A binder at this site on a DUF2190 family protein from an unclassified Microbacterium faces a mixed surface. Its strands and loops present alanines, valines and a phenylalanine among polar backbone groups, and covering the nonpolar side chains risks taking water away from their polar neighbours. All structures and binding effects described here are computed, not measured.

Target sequence: MSTGYLPKFNPGAAFTVLATTDITAGRLVTAAGAQSPADSPSVVGVSARTVVTGEHVTVYGGGVQELVAAEPIAIEDLVKAAADGEIAVYTPGTDAPETLLGVALAVGAVGATVPTKFLR

Starting minibinder: SREELIEIAIDYVRDFFSQQGFTVRILRVEGSKLIFRLSNGQEVSLDLDDPSSQESIRYFDNQR

Folding the sequences together gives this model.
């Protein structure tokens, strides 16, 4: 038997993408370079800064990120993308599995930032 | 070596974006940056000198 424990997690990397919409700092970004719409299956990270369409922006893919709650979030809730690159509660069995982004590490009211661990 | 790191980084990027439903083709290297094209036509870059990217690539390499 292996004598150690090696935690599994989705490591974060900094990618630079070309913005195809205006993006506010701290909002979810899709692989298309857009501020994420609700239920996006293609979120790749969180924008490092506010940019306009046509600018390059760094996005952080993975790790723990501070994300804006579009609805009340409870600690340990699973989350998915909401409109405007915010987060909403992901409901297993209802939401498509490809929309699952991560798990909330704290309670958050609407509009609050919530530390969220990306699961992918 | 730098060439080995580039190969691992390419594999990492392909694995990362395949989880989002995209395929990836490397286009070129510009200094420390790898430039890729996704199957949706978007170009993305990964800077091999970025510490968070280095950590992610290293972790990926250790898991495969």
């Amino acid at each position: 038997m292996s004598t150690g424990y090696l935690p599994k997690f989705n490591p974060g990397a900094a990618f630079t993408v070309l913005a195809t919409t205006d993006i506010t700092a701290g909002r979810l970004v899709t692989a298309a370079g857009a501020q994420s719409p609700a239920d996006s299956p293609s979120v790749v990270g969180v924008s490092a800064r506010t940019v306009v369409t046509g600018e390059h922006v760094t996005v952080y893919g993975g790790g723990v990120q501070e994300l804006v709650a579009a609805e009340p979030i409870a600690i340990e809730d699973l989350v998915k993308a909401a409109a405007d690159g915010e987060i909403a509660v992901y409901t297993p069995g209802t939401d498509a599995p490809e929309t699952l982004l991560g798990v909330a590490l704290a309670v958050g009211a609407v509009g609050a930032t919530v530390p969220t661990k990306f699961l992918r | 070596s730098r060439e080995e790191l580039i190969e691992i980084a390419i594999d990492y990027v392909r694995d990362f974006f395949s989880q989002q439903g995209f395929t990836v083709r490397i286009l070129r290297v510009e200094g420390s940056k790898l430039i890729f094209r996704l199957s949706n036509g978007q170009e993305v870059s990964l800077d091999l000198d970025d510490p968070s990217s280095q950590e992610s690539i290293r972790y990926f390499d250790n898991q495969r």

Each variant is made from the best design so far, called the parent. Replacements are always in the binder.

## Positions 42 and 45

The replacements are glutamine 42 to aspartate and serine 45 to lysine, both in strand 3. Gln42 hydrogen-bonds to the backbone of target Leu18 and Ala32, while Ser45 pairs backbone to backbone with target Thr16. The variant is predicted to bind less avidly than the parent and is dropped. No reliable pose emerges, but aspartate may be too short to reach glutamine's partners.

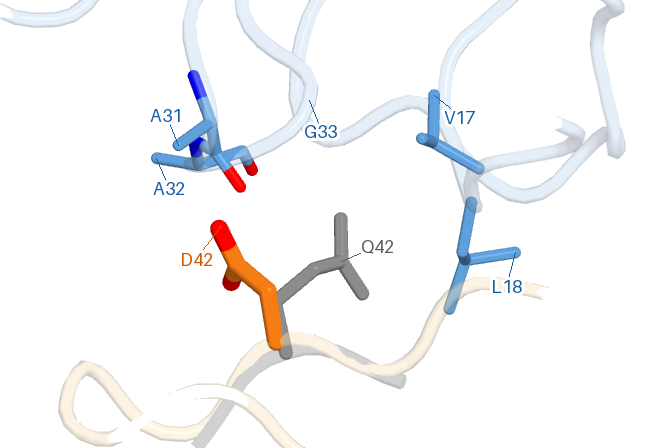
Glutamine 42 to aspartate, overlaid on the parent's pose, with the old side chain gray, the new one orange and target residues, including Leu18 and Ala32, blue. Dashes in these pictures mark polar contacts in a single prediction; only those that persist from model to model count as bonds in the text.

## Position 56

Serine 56 to valine alters a helix 2 residue that rests against target Ala13 and hydrogen-bonds to its backbone. All told, the variant is predicted to bind more weakly, so the parent stays. Its placement is uncertain, though losing the hydroxyl is a plausible cause.

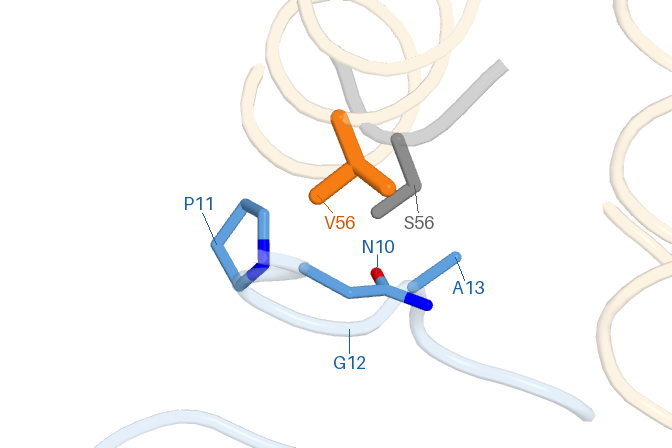
Serine 56 to valine, near target Gly12 and Ala13.

## Positions 20 and 22

Glutamine 20 to arginine, in helix 1, comes with phenylalanine 22 to valine, in a loop. Gln20 touches target Val44 and hydrogen-bonds to target Arg120; Phe22 lies against target Ala31 and Ser42. Predicted affinity is greatly improved, and this variant becomes the parent.

Arg20 contacts target Ser42, Val44 and Arg120 and hydrogen-bonds to the backbone of Val43 and Arg120, while Val22 only grazes target Ala31. Arginine's long reach toward backbone carbonyls may explain the gain, but neither replacement is tested alone.

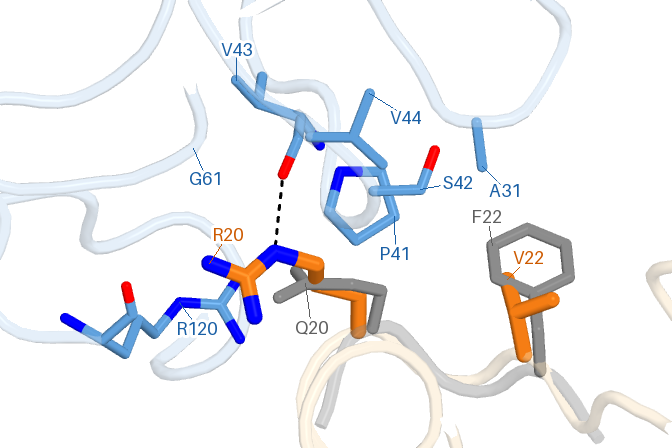
Glutamine 20 to arginine and phenylalanine 22 to valine, with target Ala31, Val43 and Arg120.

## Positions 16 and 43

This variant combines phenylalanine 16 to alanine and glutamate 43 to leucine. Phe16, in helix 1, sits against target Phe15, Val44 and Gly61; Glu43, in strand 3, skims target Thr16 through Leu18. The variant is expected to bind far less avidly and is discarded. The bound arrangement is unresolved, but removing the ring probably leaves a gap.

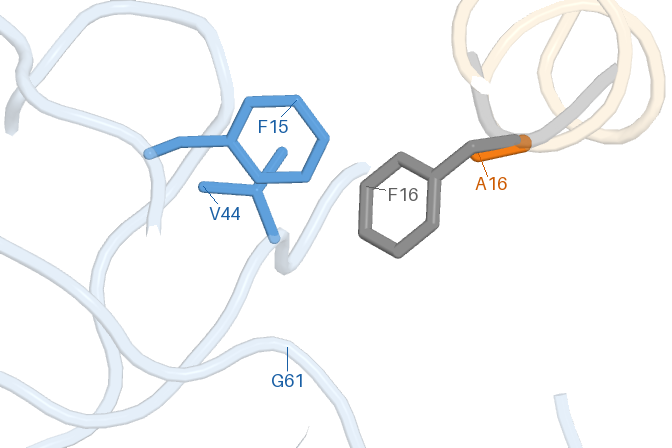
Phenylalanine 16 to alanine, overlaid on the parent's pose beside target Phe15, Val44 and Gly61.

## Positions 12 and 55

Tyrosine 12 to arginine accompanies glutamate 55 to tyrosine. Tyr12, in helix 1, leans on target Ala13; Glu55, in helix 2, brushes target Asn10. Overall, predicted binding is much weaker, and the parent is retained. With no dependable pose, one can only suggest that charged arginine suits the alanine surface poorly.

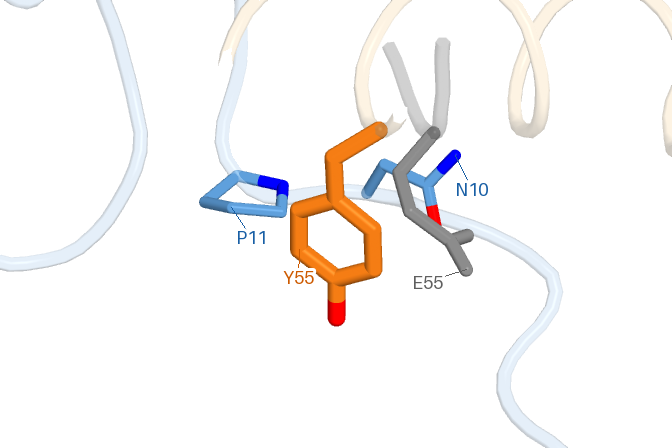
Glutamate 55 to tyrosine, near target Asn10 and Pro11.

## Positions 16 and 47

Next come phenylalanine 16 to asparagine and aspartate 47 to leucine. Phe16 covers the patch around target Phe15, whereas Asp47, in strand 3, hardly reaches target Ala14. Computed affinity is sharply reduced, and neither replacement is kept. The contacts are uncertain, but a small polar amide seems a poor substitute for the ring.

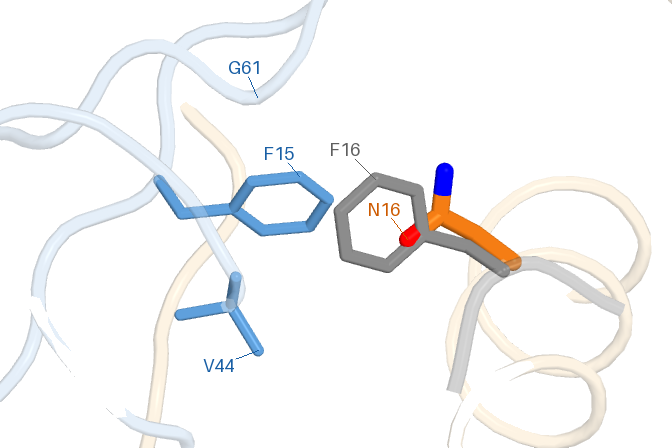
Phenylalanine 16 to asparagine, with target Phe15, Val44 and Gly61.

## Position 40

Asparagine 40 to valine changes a loop residue that hydrogen-bonds to the backbone of target Ala31. The variant is predicted to bind more avidly than the parent and takes its place.

Val40 now rests on that alanine. Binder Phe36 and Val44 gain contact with target Phe15 as binder Val13 loses it, and Gln42 settles against target Leu18. The added nonpolar packing appears to outweigh the lost hydrogen bond.

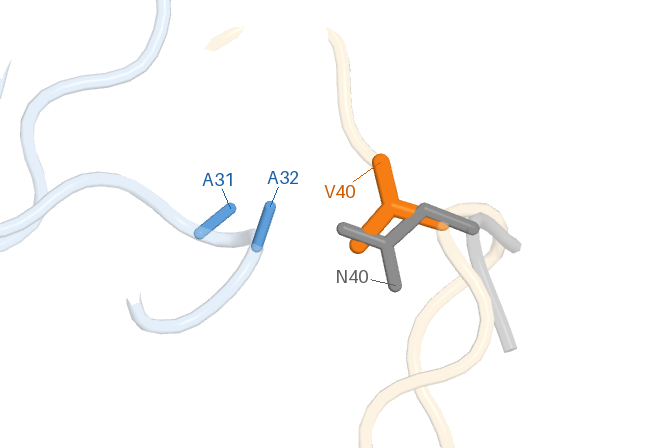
Asparagine 40 to valine, beside target Ala31 and Ala32.

## Positions 12 and 50

Tyrosine 12 to phenylalanine is paired with aspartate 50 to glutamate. Tyr12 contacts target Ala13, and Asp50, in a loop, grazes target Ala14. All told, the variant is predicted to bind more strongly and becomes the parent.

Phe12 reaches target Phe15 as well as Ala13, Glu50 stays peripheral, and binder Ser53 stops packing against target Ala13. A fully nonpolar ring may fit better here, though its effect is not isolated.

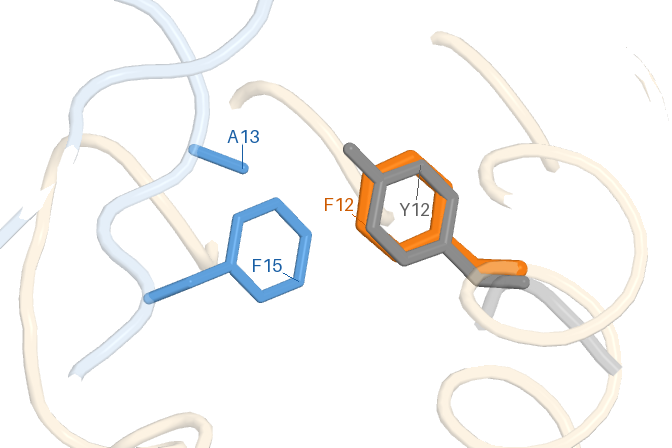
Tyrosine 12 to phenylalanine, with target Ala13 and Phe15.

## Positions 20 and 42

Here arginine 20 to glutamine joins glutamine 42 to aspartate. Both old residues hydrogen-bond to the target backbone, Arg20 at Val43 and Arg120, Gln42 at Leu18 and Ala32. Expected affinity is greatly reduced, so the parent stands. No trustworthy pose results; the shorter side chains may loosen both attachments.

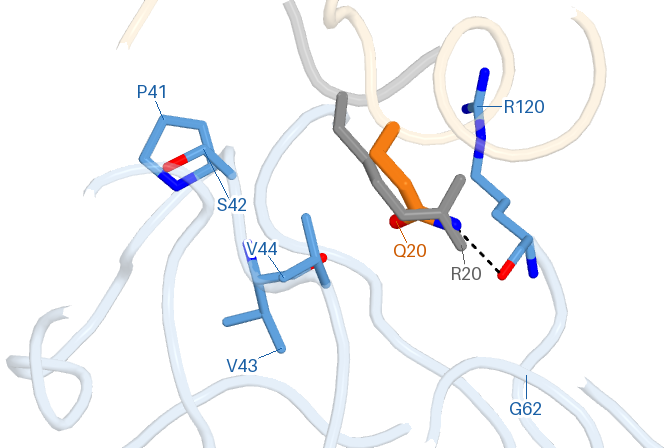
Arginine 20 to glutamine, near target Val43, Val44 and Arg120.

## Positions 16 and 53

Phenylalanine 16 to threonine accompanies serine 53 to valine. Phe16 lies on target Phe15 and Gly61; Ser53, in helix 2, hydrogen-bonds to the backbone of target Ala14. The variant is predicted to bind far less avidly and is dropped. Its position is unclear, but losing the ring, the serine's hydrogen bond or both could be responsible.

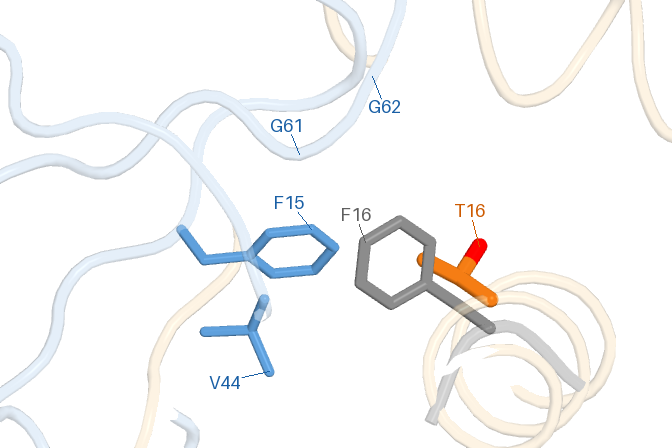
Phenylalanine 16 to threonine, with target Phe15, Val44 and Gly61.

## Positions 42 and 55

Glutamine 42 to aspartate now comes with glutamate 55 to aspartate. Gln42 bridges target Leu18 and Ala32, while Glu55 lightly touches target Lys8, Phe9 and Pro11. Overall, modelled binding is much weaker, and the variant is set aside. Its geometry is unsettled, but aspartate cannot donate hydrogen bonds as glutamine does, which may contribute.

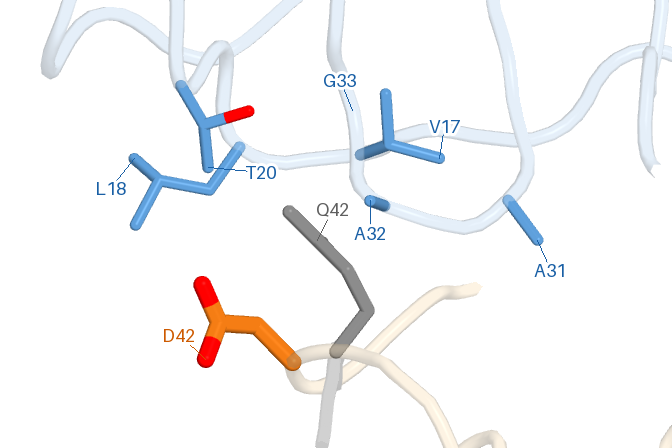
Glutamine 42 to aspartate, overlaid on the parent's pose near target Leu18 and Ala32.

## Positions 19 and 45

Glutamine 19 to tyrosine, in helix 1, joins serine 45 to tyrosine. Both old residues hydrogen-bond through their backbones, to target Arg120 and Thr16 respectively. Predicted affinity is sharply reduced, and the parent stays.

Tyr45 keeps the strand pairing and leans on target Thr16. Tyr19 merely brushes target Arg120, and binder Arg20 stops packing against it, so disruption there may be the cause.

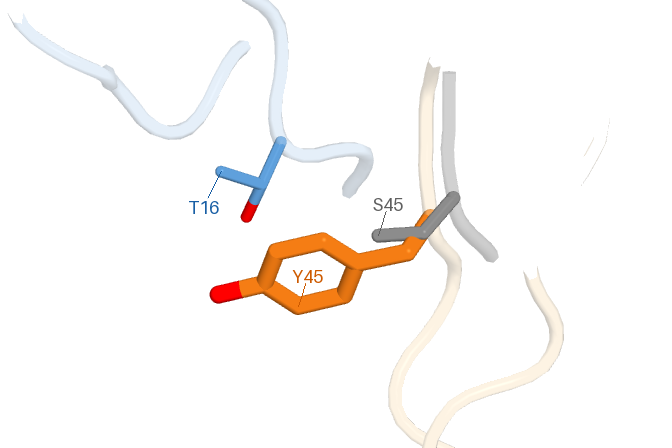
Serine 45 to tyrosine, beside target Thr16.

## Positions 42 and 46

Glutamine 42 to alanine comes with leucine 46 to tyrosine. Gln42 links target Leu18 and Ala32; Leu46, in strand 3, contacts target Phe15. The variant is expected to bind far less avidly and is discarded.

Ala42 touches target Ala32 but loses both hydrogen bonds. Tyr46 covers target Ala14 and Phe15, while binder Ser52, Ser53 and Ser56 lose their bonds to the target backbone, perhaps displaced by the larger ring. Either loss could matter.

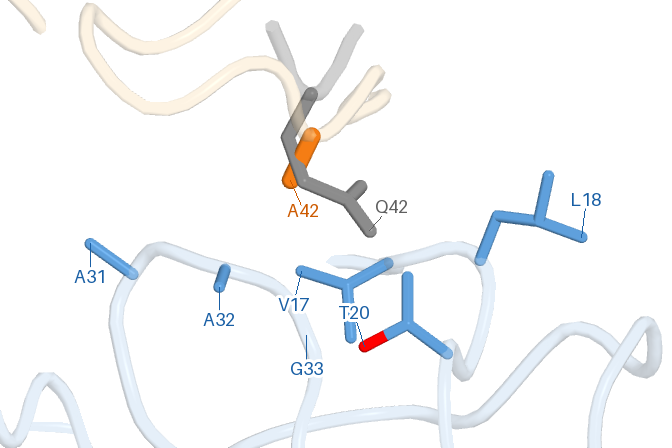
Glutamine 42 to alanine, near target Leu18 and Ala32.

## Positions 20 and 42 again

Arginine 20 to methionine and glutamine 42 to leucine alter two residues that hydrogen-bond to the target backbone. All told, computed binding is much weaker, so the parent remains. The pose is doubtful, but these nonpolar side chains presumably cannot replace those bonds.

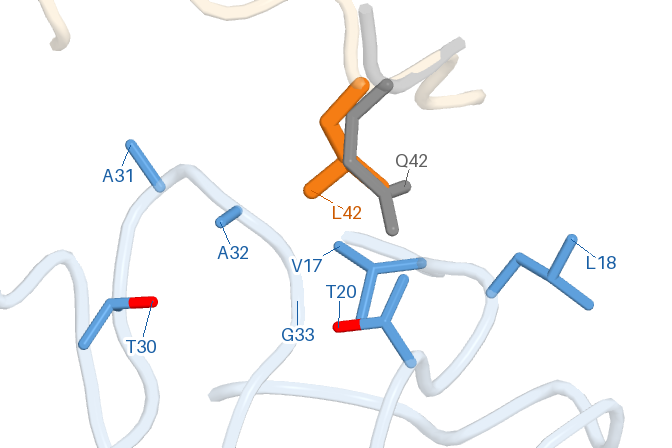
Glutamine 42 to leucine, near target Leu18 and Ala32.

## Positions 40 and 44

Valine 40 to leucine accompanies valine 44 to methionine. Val40 touches target Ala31; binder Val44, in strand 3, meets target Phe15 and Val17. Predicted affinity is reduced, and neither is kept.

Leu40 still touches target Ala31, while Met44 trades target Phe15 for Ala31. Binder Arg20 and Gln42 lose packing against target Arg120 and Leu18 respectively, suggesting that the extra bulk disturbs the fit.

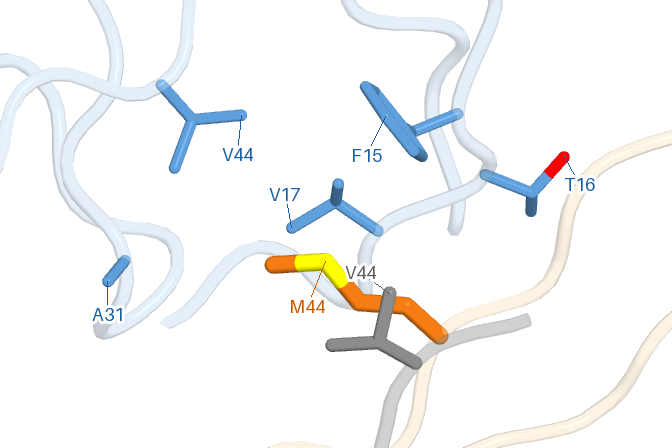
Valine 44 to methionine, with target Phe15, Val17 and Ala31.

## Positions 16 and 55

Phenylalanine 16 to methionine joins glutamate 55 to valine. Phe16 rests on target Phe15 and Gly61, and Glu55 skims target Lys8, Phe9 and Pro11. The variant is predicted to bind far less avidly and is dropped. Its contacts are unresolved, but a flexible nonpolar chain may not substitute for a flat ring.

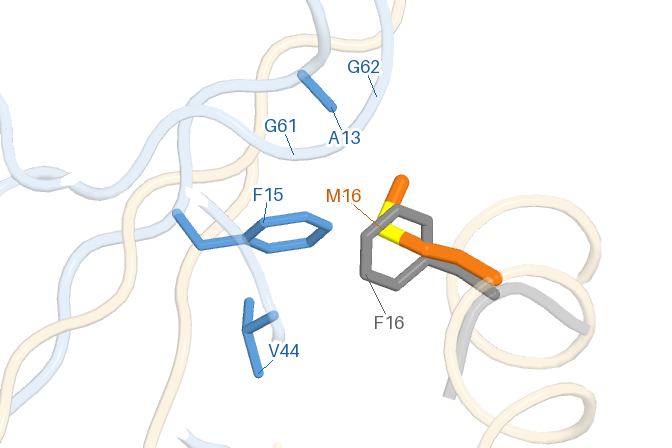
Phenylalanine 16 to methionine, overlaid on the parent's pose beside target Phe15 and Gly61.

## What the predictions favor

The best design carries Phe12, Arg20, Val22, Val40 and Glu50. Its predicted binding is far stronger than the starting design's, and its interface is confidently modelled.

Final sequence: SREELIEIAIDFVRDFFSQRGVTVRILRVEGSKLIFRLSVGQEVSLDLDEPSSQESIRYFDNQR

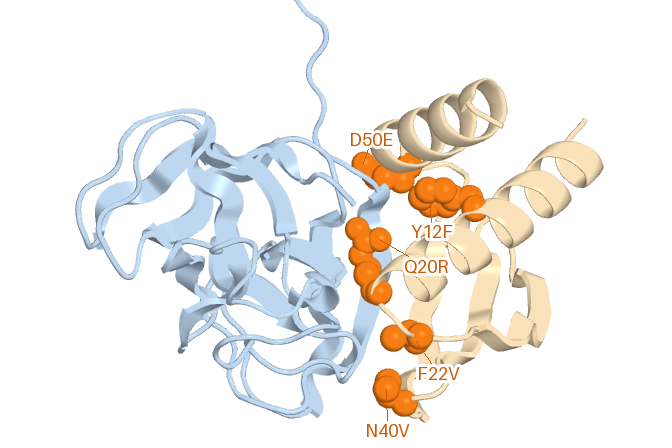
The final complex, with the target pale blue, the binder pale orange and side chains that differ from the start as orange spheres.

The predictions favor a nonpolar cluster around target Phe15, built from binder Phe12, Phe16, Phe17, Phe36, Val44 and Leu46, with a compact valine at 40 against target Ala31. Around it they favor hydrogen bonds to the target backbone, from arginine at 20, glutamine at 42, serines at 52, 53 and 56, and strand pairing at 45.

They disfavor losing the ring at 16, aspartate or nonpolar residues at 42, valine at 56, and extra bulk at 19, 40, 44, 45 or 46. Most of this rests on paired replacements; only the valines at 40 and 56 are tested alone.